Design review of a minibinder against a Nocardiaceae DUF3168 domain-containing protein

The target was a DUF3168 domain-containing protein from Nocardiaceae.

Target sequence: MPTYPAPGEFPDFEQFMVDLFTPTATTVTTLPATSADLQSTLPLIWVRTTGGTLDINAITYKAKVSVVAFGTTRAQAQQLSVQIRTAMLGAPANRVNGVLVDYTEEIAAEEPKFHPPILRRGRGLTEVPDLDPLNQMVEVAFSIEARRQ

Starting binder sequence: MSKRELLEKALRVVKEAIKDLKDFSASIEGDELVVRKGDKIFRADQLDVYPFKGYPYISVNLINEKEDYVNKIYVDIINDKYINLKLREIPKAQ

Predicted starting complex, target first:
């Protein structure tokens, strides 16, 4: 099997985050399609890249990423976000599944361009009465700086 | 390139990169590249070579590990010249 990432390539930053956060909670790059499926997987971490830049020498990539904690309660989501911050900010200290990133930094979260599929309420989309995904959701954004691997 | 040749090339370039920095020194100790900054000792965690635009790219990561954080020095070397030197302090995830 080929090794990931290929020598001299940048890491897949979404896979990096899956590897980084899986010990903390189920981590996905694609949200479940329905509120029932999402509810059955909580607590859940959703990761995605939102942009990035290549340095002038094409040696270092600085990715922008979004990490969303979903909890069964707001308190659980907030606790999860603390664990996410700790793991991400410490990630450059160690290899994560063989990938060594150089630096990470928390950045301002931007409003998502896509909403989770469970944001709609009403007839035909029945939800647990006390579960509101916006109330059980905490987003943290980061930059991840990595050299070619 | 042999491991020893890689070490010696990296040492030469790192010495050039740090020559004007106070309290820095570099050496090979045993089979390991070492950089000292004051009382901190940084040891190679990564010393790899890749082809890049027809030249060898040497990627250097040196670490000084403490109880609660890791201090890191990154050096990027293309065609026997350093192009970046960065220092970072990374909190441990505990």
């Amino acid at each position: 099997m080929p090794t990931y990432p290929a020598p001299g390539e940048f890491p897949d930053f979404e896979q990096f985050m899956v590897d980084l956060f899986t010990p903390t909670a189920t981590t996905v790059t694609t949200l479940p399609a329905t509120s029932a499926d999402l509810q059955s997987t909580l607590p859940l971490i959703w990761v995605r890249t939102t942009g990035g830049t290549l340095d002038i020498n094409a040696i270092t990539y600085k990715a922008k990423v979004s990490v969303v904690a979903f909890g069964t309660t707001r308190a659980q989501a907030q606790q999860l976000s603390v664990q996410i911050r700790t793991a991400m900010l410490g990630a450059p200290a160690n290899r994560v599944n063989g990938v060594l990133v150089d630096y990470t930094e928390e950045i301002a979260a931007e409003e998502p361009k896509f909403h989770p599929p469970i944001l709609r309420r009403g007839r035909g989309l029945t939800e647990v009465p006390d579960l509101d995904p916006l109330n059980q959701m905490v987003e943290v954004a980061f930059s991840i700086e990595a050299r070619r691997q | 390139m042999s491991k020893r040749e890689l070490l010696e090339k990296a040492l030469r370039v790192v010495k050039e990169a740090i020559k004007d920095l106070k309290d820095f020194s570099a050496s090979i100790e045993g089979d390991e590249l070492v950089v000292r900054k004051g009382d901190k000792i940084f040891r190679a965690d990564q010393l790899d070579v890749y082809p890049f635009k027809g030249y060898p790219y040497i990627s250097v990561n040196l670490i000084n590990e403490k109880e609660d954080y890791v201090n890191k020095i990154y050096v990027d070397i293309i065609n026997d010249k350093y192009i970046n030197l960065k220092l970072r302090e990374i909190p441990k995830a505990q």

Every structure and outcome described here was computed, and none came from a binding measurement.

Trial 1 made the mutation I90->M in the starting design, which served as the template (the best design so far), and predicted binding was greatly reduced. From binder strand 6, I90 had packed against the target's G90, P92, A93 and Y103. The variant could not be placed reliably on the target. Methionine is hydrophobic too, but longer and more flexible, so this patch may depend on the compact, branched shape of isoleucine.

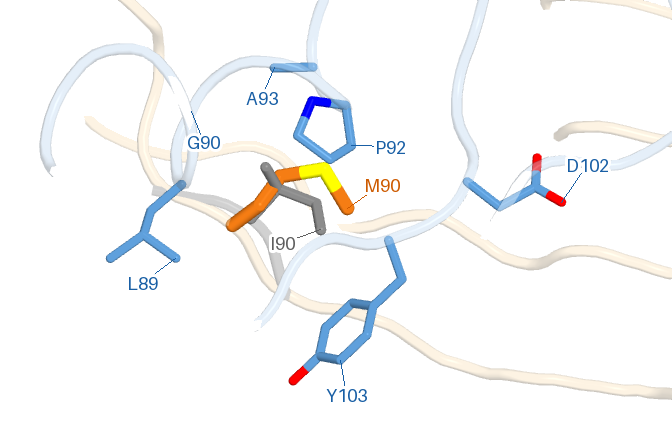
I90->M near the target's G90, P92, A93 and Y103, with the old side chain gray, the new one orange and target residues blue. Each close-up shows one of several predicted models, with close polar atoms joined by dashes; the description keeps to bonds found in a majority of the models.

Trial 2 tested S59->Q on strand 4 and left predicted binding about unchanged. Serine had hydrogen-bonded to the target's R147, whereas the longer glutamine lay against R147 and bonded to the backbone of R148. The binder picked up some packing on the target's Y4 and P7, but its D45 lost a backbone hydrogen bond to the target's R95. Gains and losses may have cancelled, and the mutation was not kept.

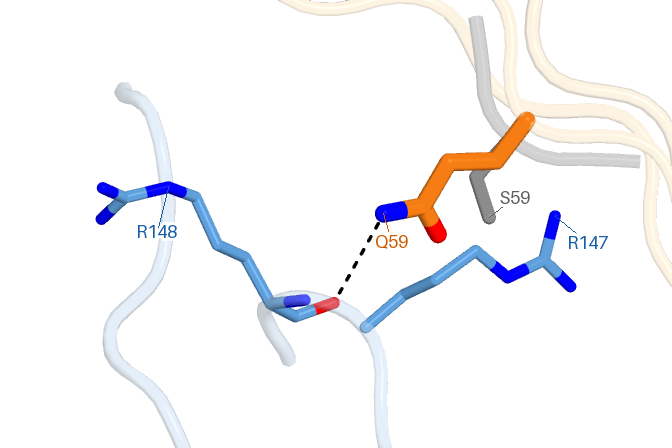
S59->Q with the target's R147 and R148.

With N61->Q in trial 3, the design was neither superior nor inferior by the score. Both amides, on strand 4, rested against the target's L100, so the extra methylene seemed to add little. Binder Y50 gained a contact with the target's G8, but the template stayed as it was.

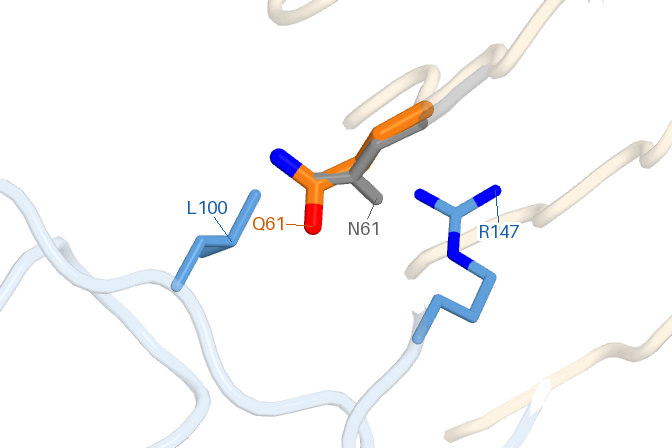
N61->Q with the target's L100 and R147.

The R88->M variant of trial 4 was predicted to bind more weakly. On strand 6, arginine had both packed on the target's Y103 and formed a salt bridge with its E145. Methionine preserved the packing but had no charge to offer the carboxylate, and binder I90 also lost touch with Y103. The missing polar partner for E145 was a likely cause.

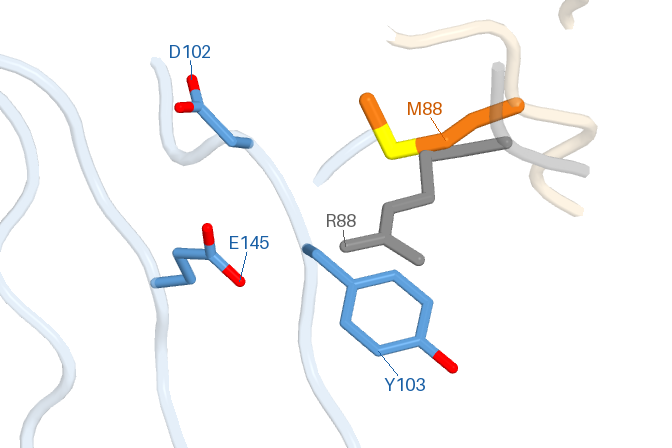
R88->M with the target's D102, Y103 and E145.

Trial 5 tried R88->Y, and predicted binding was essentially unchanged. Tyrosine lay against the target's Y103 and hydrogen-bonded to E145, although binder D45 and Q46 lost hydrogen bonds elsewhere. Taken with the methionine result, this suggested that position 88 needed bulk plus a hydrogen-bond donor, and that a positive charge was optional. The template retained arginine.

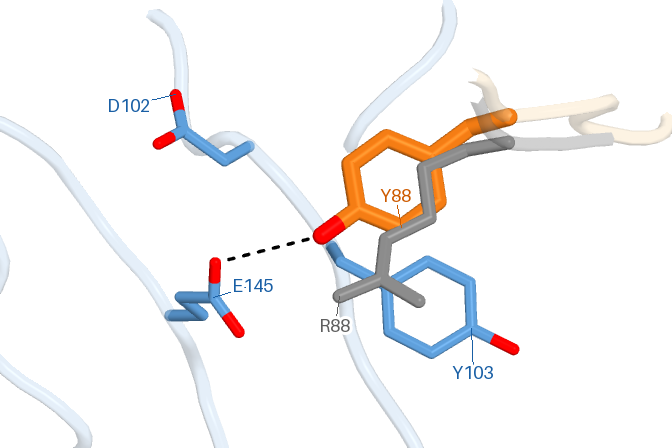
R88->Y with the target's D102, Y103 and E145.

In trial 6, Y57->F made no real difference to predicted binding and was not adopted. Either ring, projecting from strand 4, packed against the target's I59, and binder I83 also reached that residue in the variant. The tyrosine hydroxyl appeared dispensable at this hydrophobic contact.

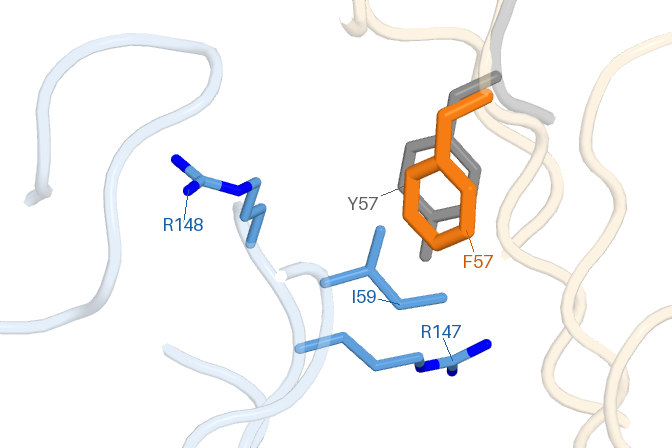
Y57->F with the target's I59, R147 and R148.

Trial 7 introduced V75->Q, which was far inferior by the score and yielded no dependable model of the complex. V75, on strand 5, had only grazed the target's R147, so direct contacts did not explain the loss. Strand side chains alternate direction, and this one lay between the target-facing Y74 and D76. It may have supported the binder's own fold, a role better suited to valine than to polar glutamine.

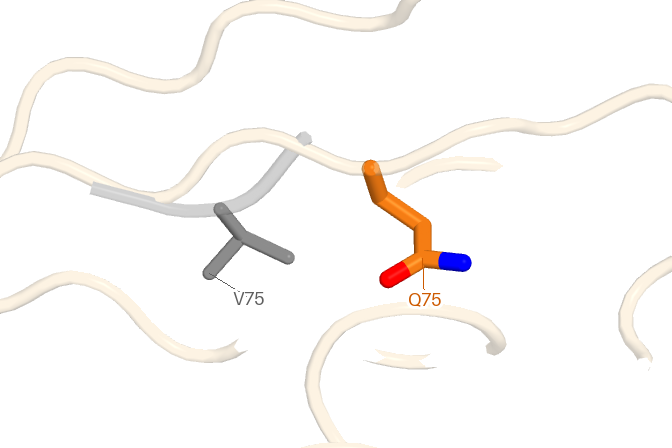
V75->Q, with the variant laid onto the earlier design's pose and no target residue near enough to draw.

After I90->L in trial 8, the binder was predicted to bind much more weakly. No trustworthy binding arrangement emerged to replace the isoleucine's packing on the target's G90, P92, A93 and Y103. Leucine has the same size as isoleucine but branches farther from the backbone. Since methionine had fared similarly, branching at the beta carbon probably mattered, for the fit, for strand stability or for both.

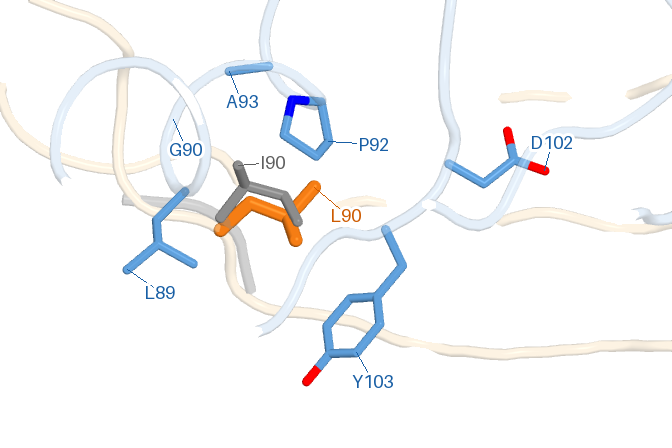
I90->L with the target's G90, P92, A93 and Y103.

Trial 9 reversed a charge on strand 6 with E89->R, and predicted binding stayed about level. Glutamate had only brushed the target's Y103, and arginine found no lasting partner. This position probably pointed away from the interface, unlike its neighbors R88 and I90. The template was unchanged.

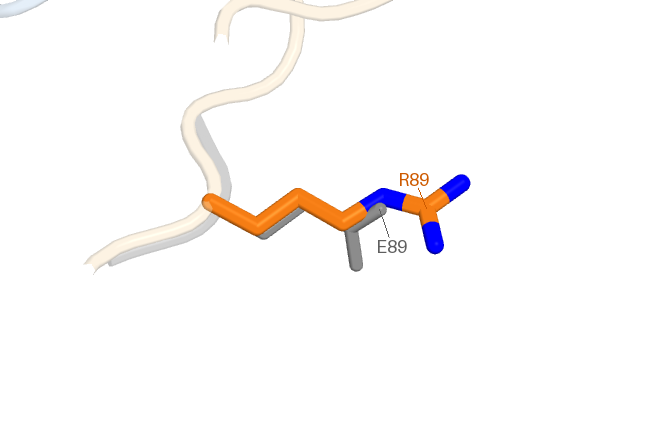
E89->R, with no target residue close enough to be shown.

The mutation V70->A in trial 10 reduced predicted binding. From strand 5, alanine still touched the target's A93, as valine had, but presumably covered less of it, and alanine also favors strands less. Farther off, the salt bridge from binder D45 to the target's R95 disappeared, as did the hydrogen bond from binder Q46 to the target's R147.

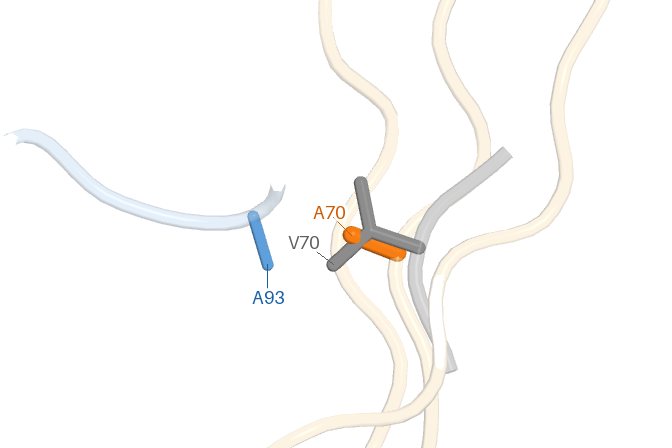
V70->A with the target's A93.

Trial 11, K72->Q, gave a design that was far inferior by the score. The lysine on strand 5 had donated a hydrogen bond to the backbone of the target's P92, and without it the binder's placement became uncertain. Carbonyls near the end of a helix are good partners for a positive amine. The shorter, neutral glutamine may have lacked the necessary reach or charge.

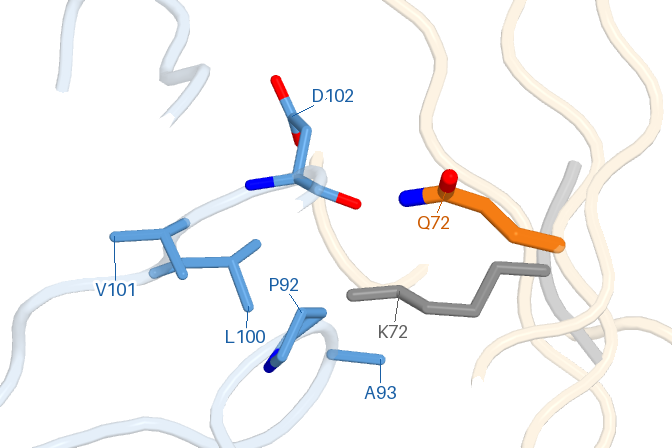
K72->Q with the target's P92, A93 and D102.

For I78->L in trial 12, predicted binding was much the same. Isoleucine on strand 5 had packed against the target's I59, while leucine made no consistent contact. That packing seemed expendable, perhaps because binder F52, Y57 and D76 also covered I59. Isoleucine remained in the template.

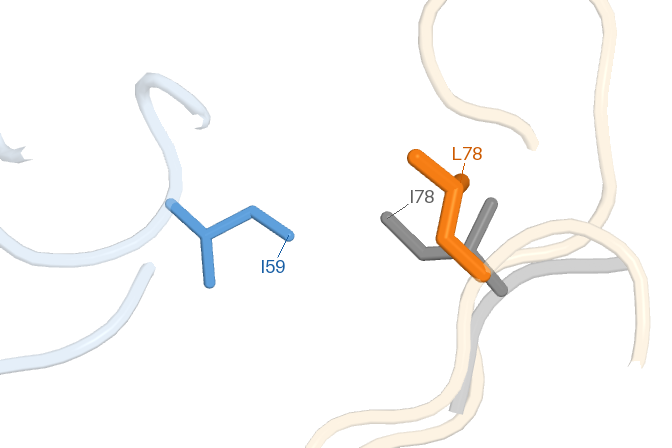
I78->L with the target's I59.

Trial 13 made I63->R on strand 4, and predicted binding was improved. Isoleucine had made no steady contact with the target, but arginine reached the backbone of the target's A93 and also hydrogen-bonded to N94. A long donor side chain thus appeared to turn an idle position into an anchor. Binder Y50 also met the target's G8, but had done so in several variants that gained nothing. This design became the template.

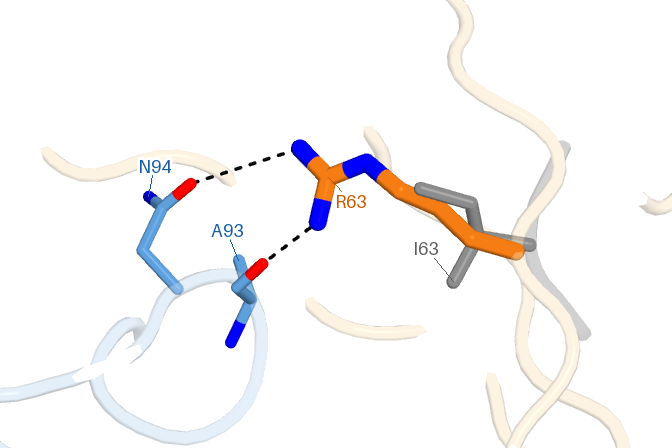
I63->R with the target's A93 and N94.

On that template, V70->L in trial 14 was predicted to bind more weakly. Leucine still packed on the target's A93, and binder Q94 newly touched the target's T86. However, binder D45 lost its bonds to the target's R95, and binder N61 came away from the target's L100. With both a smaller and a larger residue inferior, valine seemed to offer the spacing or strand preference that this site needed.

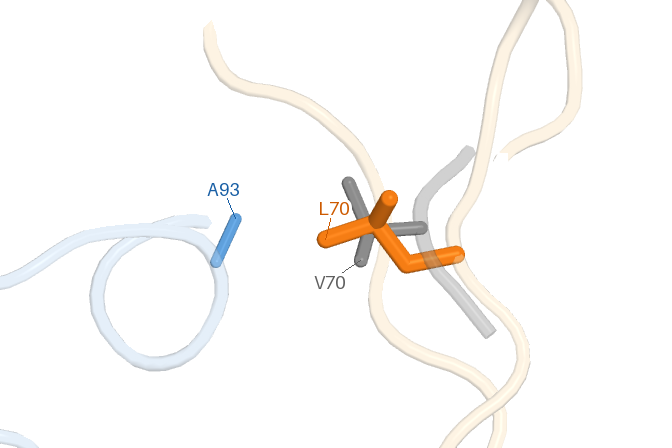
V70->L with the target's A93.

Trial 15 tested K86->D, and predicted binding fell sharply, with no credible bound structure. The lysine on strand 6 had formed a salt bridge with the target's E145. Aspartate could not replace that pairing and would bring a negative charge toward the glutamate. Either the lost attraction or the added repulsion could have been responsible.

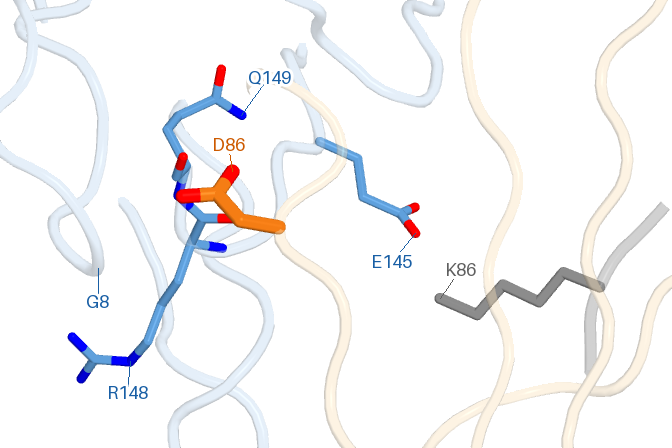
K86->D, laid onto the earlier design's pose, with the target's E145, R148 and Q149.

In trial 16, the Q46->S variant was superior by the score. On strand 3, glutamine had hydrogen-bonded to the target's R147, whereas serine bonded to its R95. The binder gained hydrogen bonds from N61 to the target's R147, from K72 to the backbone of A93, and from K86 to T60. It gave up the bonds from D45 to R95 and the backbone bond from V60 to R147. The smaller side chain may have let the sheet settle more favorably, though no single contact could be credited. S46 joined R63 in the template.

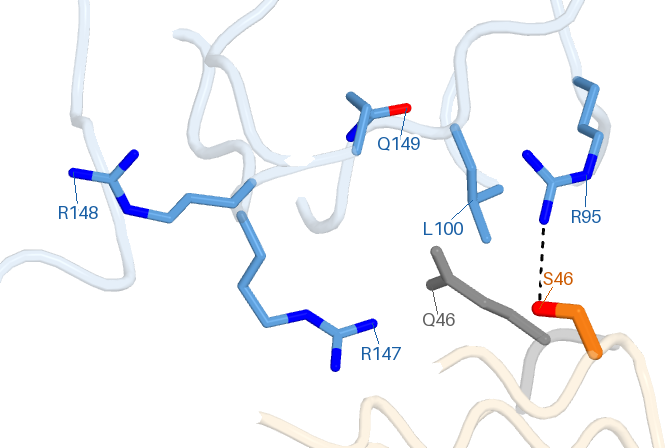
Q46->S with the target's R95, L100 and R147.

Trial 17 returned to S59->Q, and this time the design was predicted to bind more tightly. As in trial 2, glutamine traded the serine's hydrogen bond to the target's R147 for packing on it and a bond to the backbone of R148. Now binder D48 also formed a salt bridge with the target's R95, while binder Y50 lost its bond to the backbone of the target's Q149. The local contacts matched the earlier attempt, so the benefit probably depended on the setting created by R63, S46 or both. The mutation was carried forward.

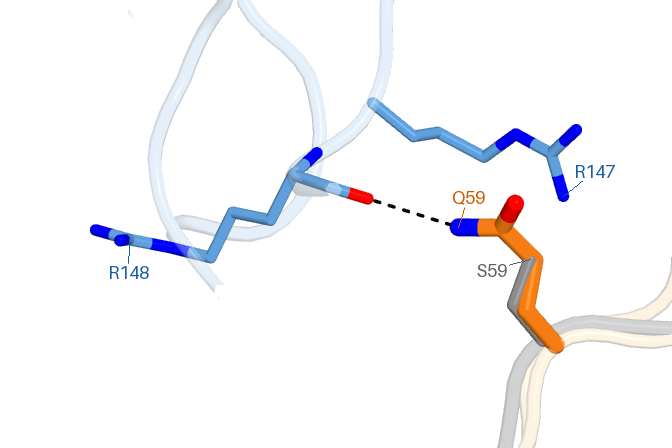
S59->Q with the target's R147 and R148.

Trial 18 enlarged a ring on strand 5 with Y74->W, and predicted binding was reduced. Tryptophan packed on the target's D102 and R147, as tyrosine had, but did not reproduce the hydroxyl's hydrogen bond to the D102 backbone. The salt bridge between binder K86 and the target's E145 was lost too. The site appeared to favor a precisely placed donor over a larger ring, and tyrosine stayed.

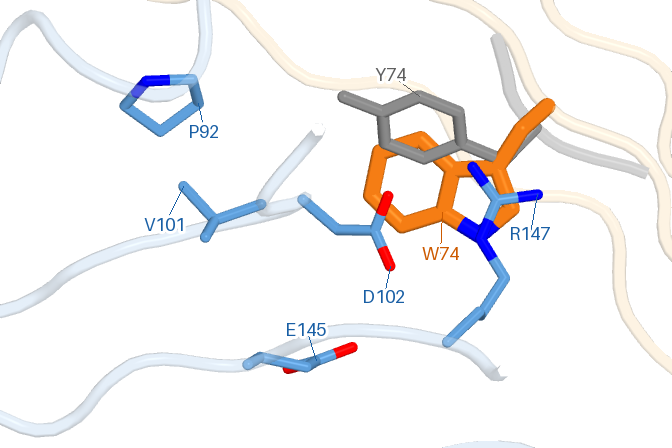
Y74->W with the target's D102, E145 and R147.

The best design overall came from trial 17 and carried I63->R, Q46->S and S59->Q. It was far superior to the starting design by the score, and its interface was modelled with confidence.

Final binder sequence: MSKRELLEKALRVVKEAIKDLKDFSASIEGDELVVRKGDKIFRADSLDVYPFKGYPYIQVNLRNEKEDYVNKIYVDIINDKYINLKLREIPKAQ

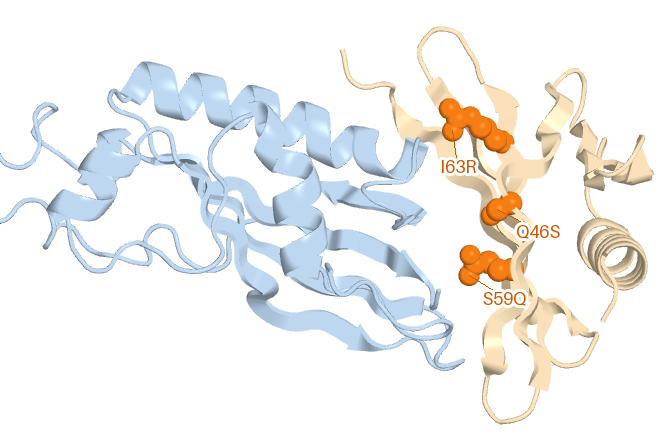
The final complex, with the target pale blue, the binder pale orange and the side chains that differ from the start as orange spheres.

The predictions favored a binder sheet that combined closely fitted hydrophobic residues with donors reaching the target's backbone. Around the target's G90 to N94, they favored isoleucine at binder position 90, valine at 70, lysine at 72 and arginine at 63. The target's D102 was best served by tyrosine at 74. Its E145 called for lysine at 86 and a bulky donor, arginine or tyrosine, at 88. Near the target's R95, R147 and R148, the preferred combination was a small serine at 46 with glutamine at 59, supported by binder D48, N61 and D76. Packing on the target's I59 was more forgiving, accepting either tyrosine or phenylalanine at 57.

The predictions argued against reshaping binder I90 or V70, even conservatively, placing an acid opposite the target's E145, or losing the polar bonds made from positions 72, 74 and 88. They also favored keeping valine at 75 over a polar replacement, although it hardly met the target.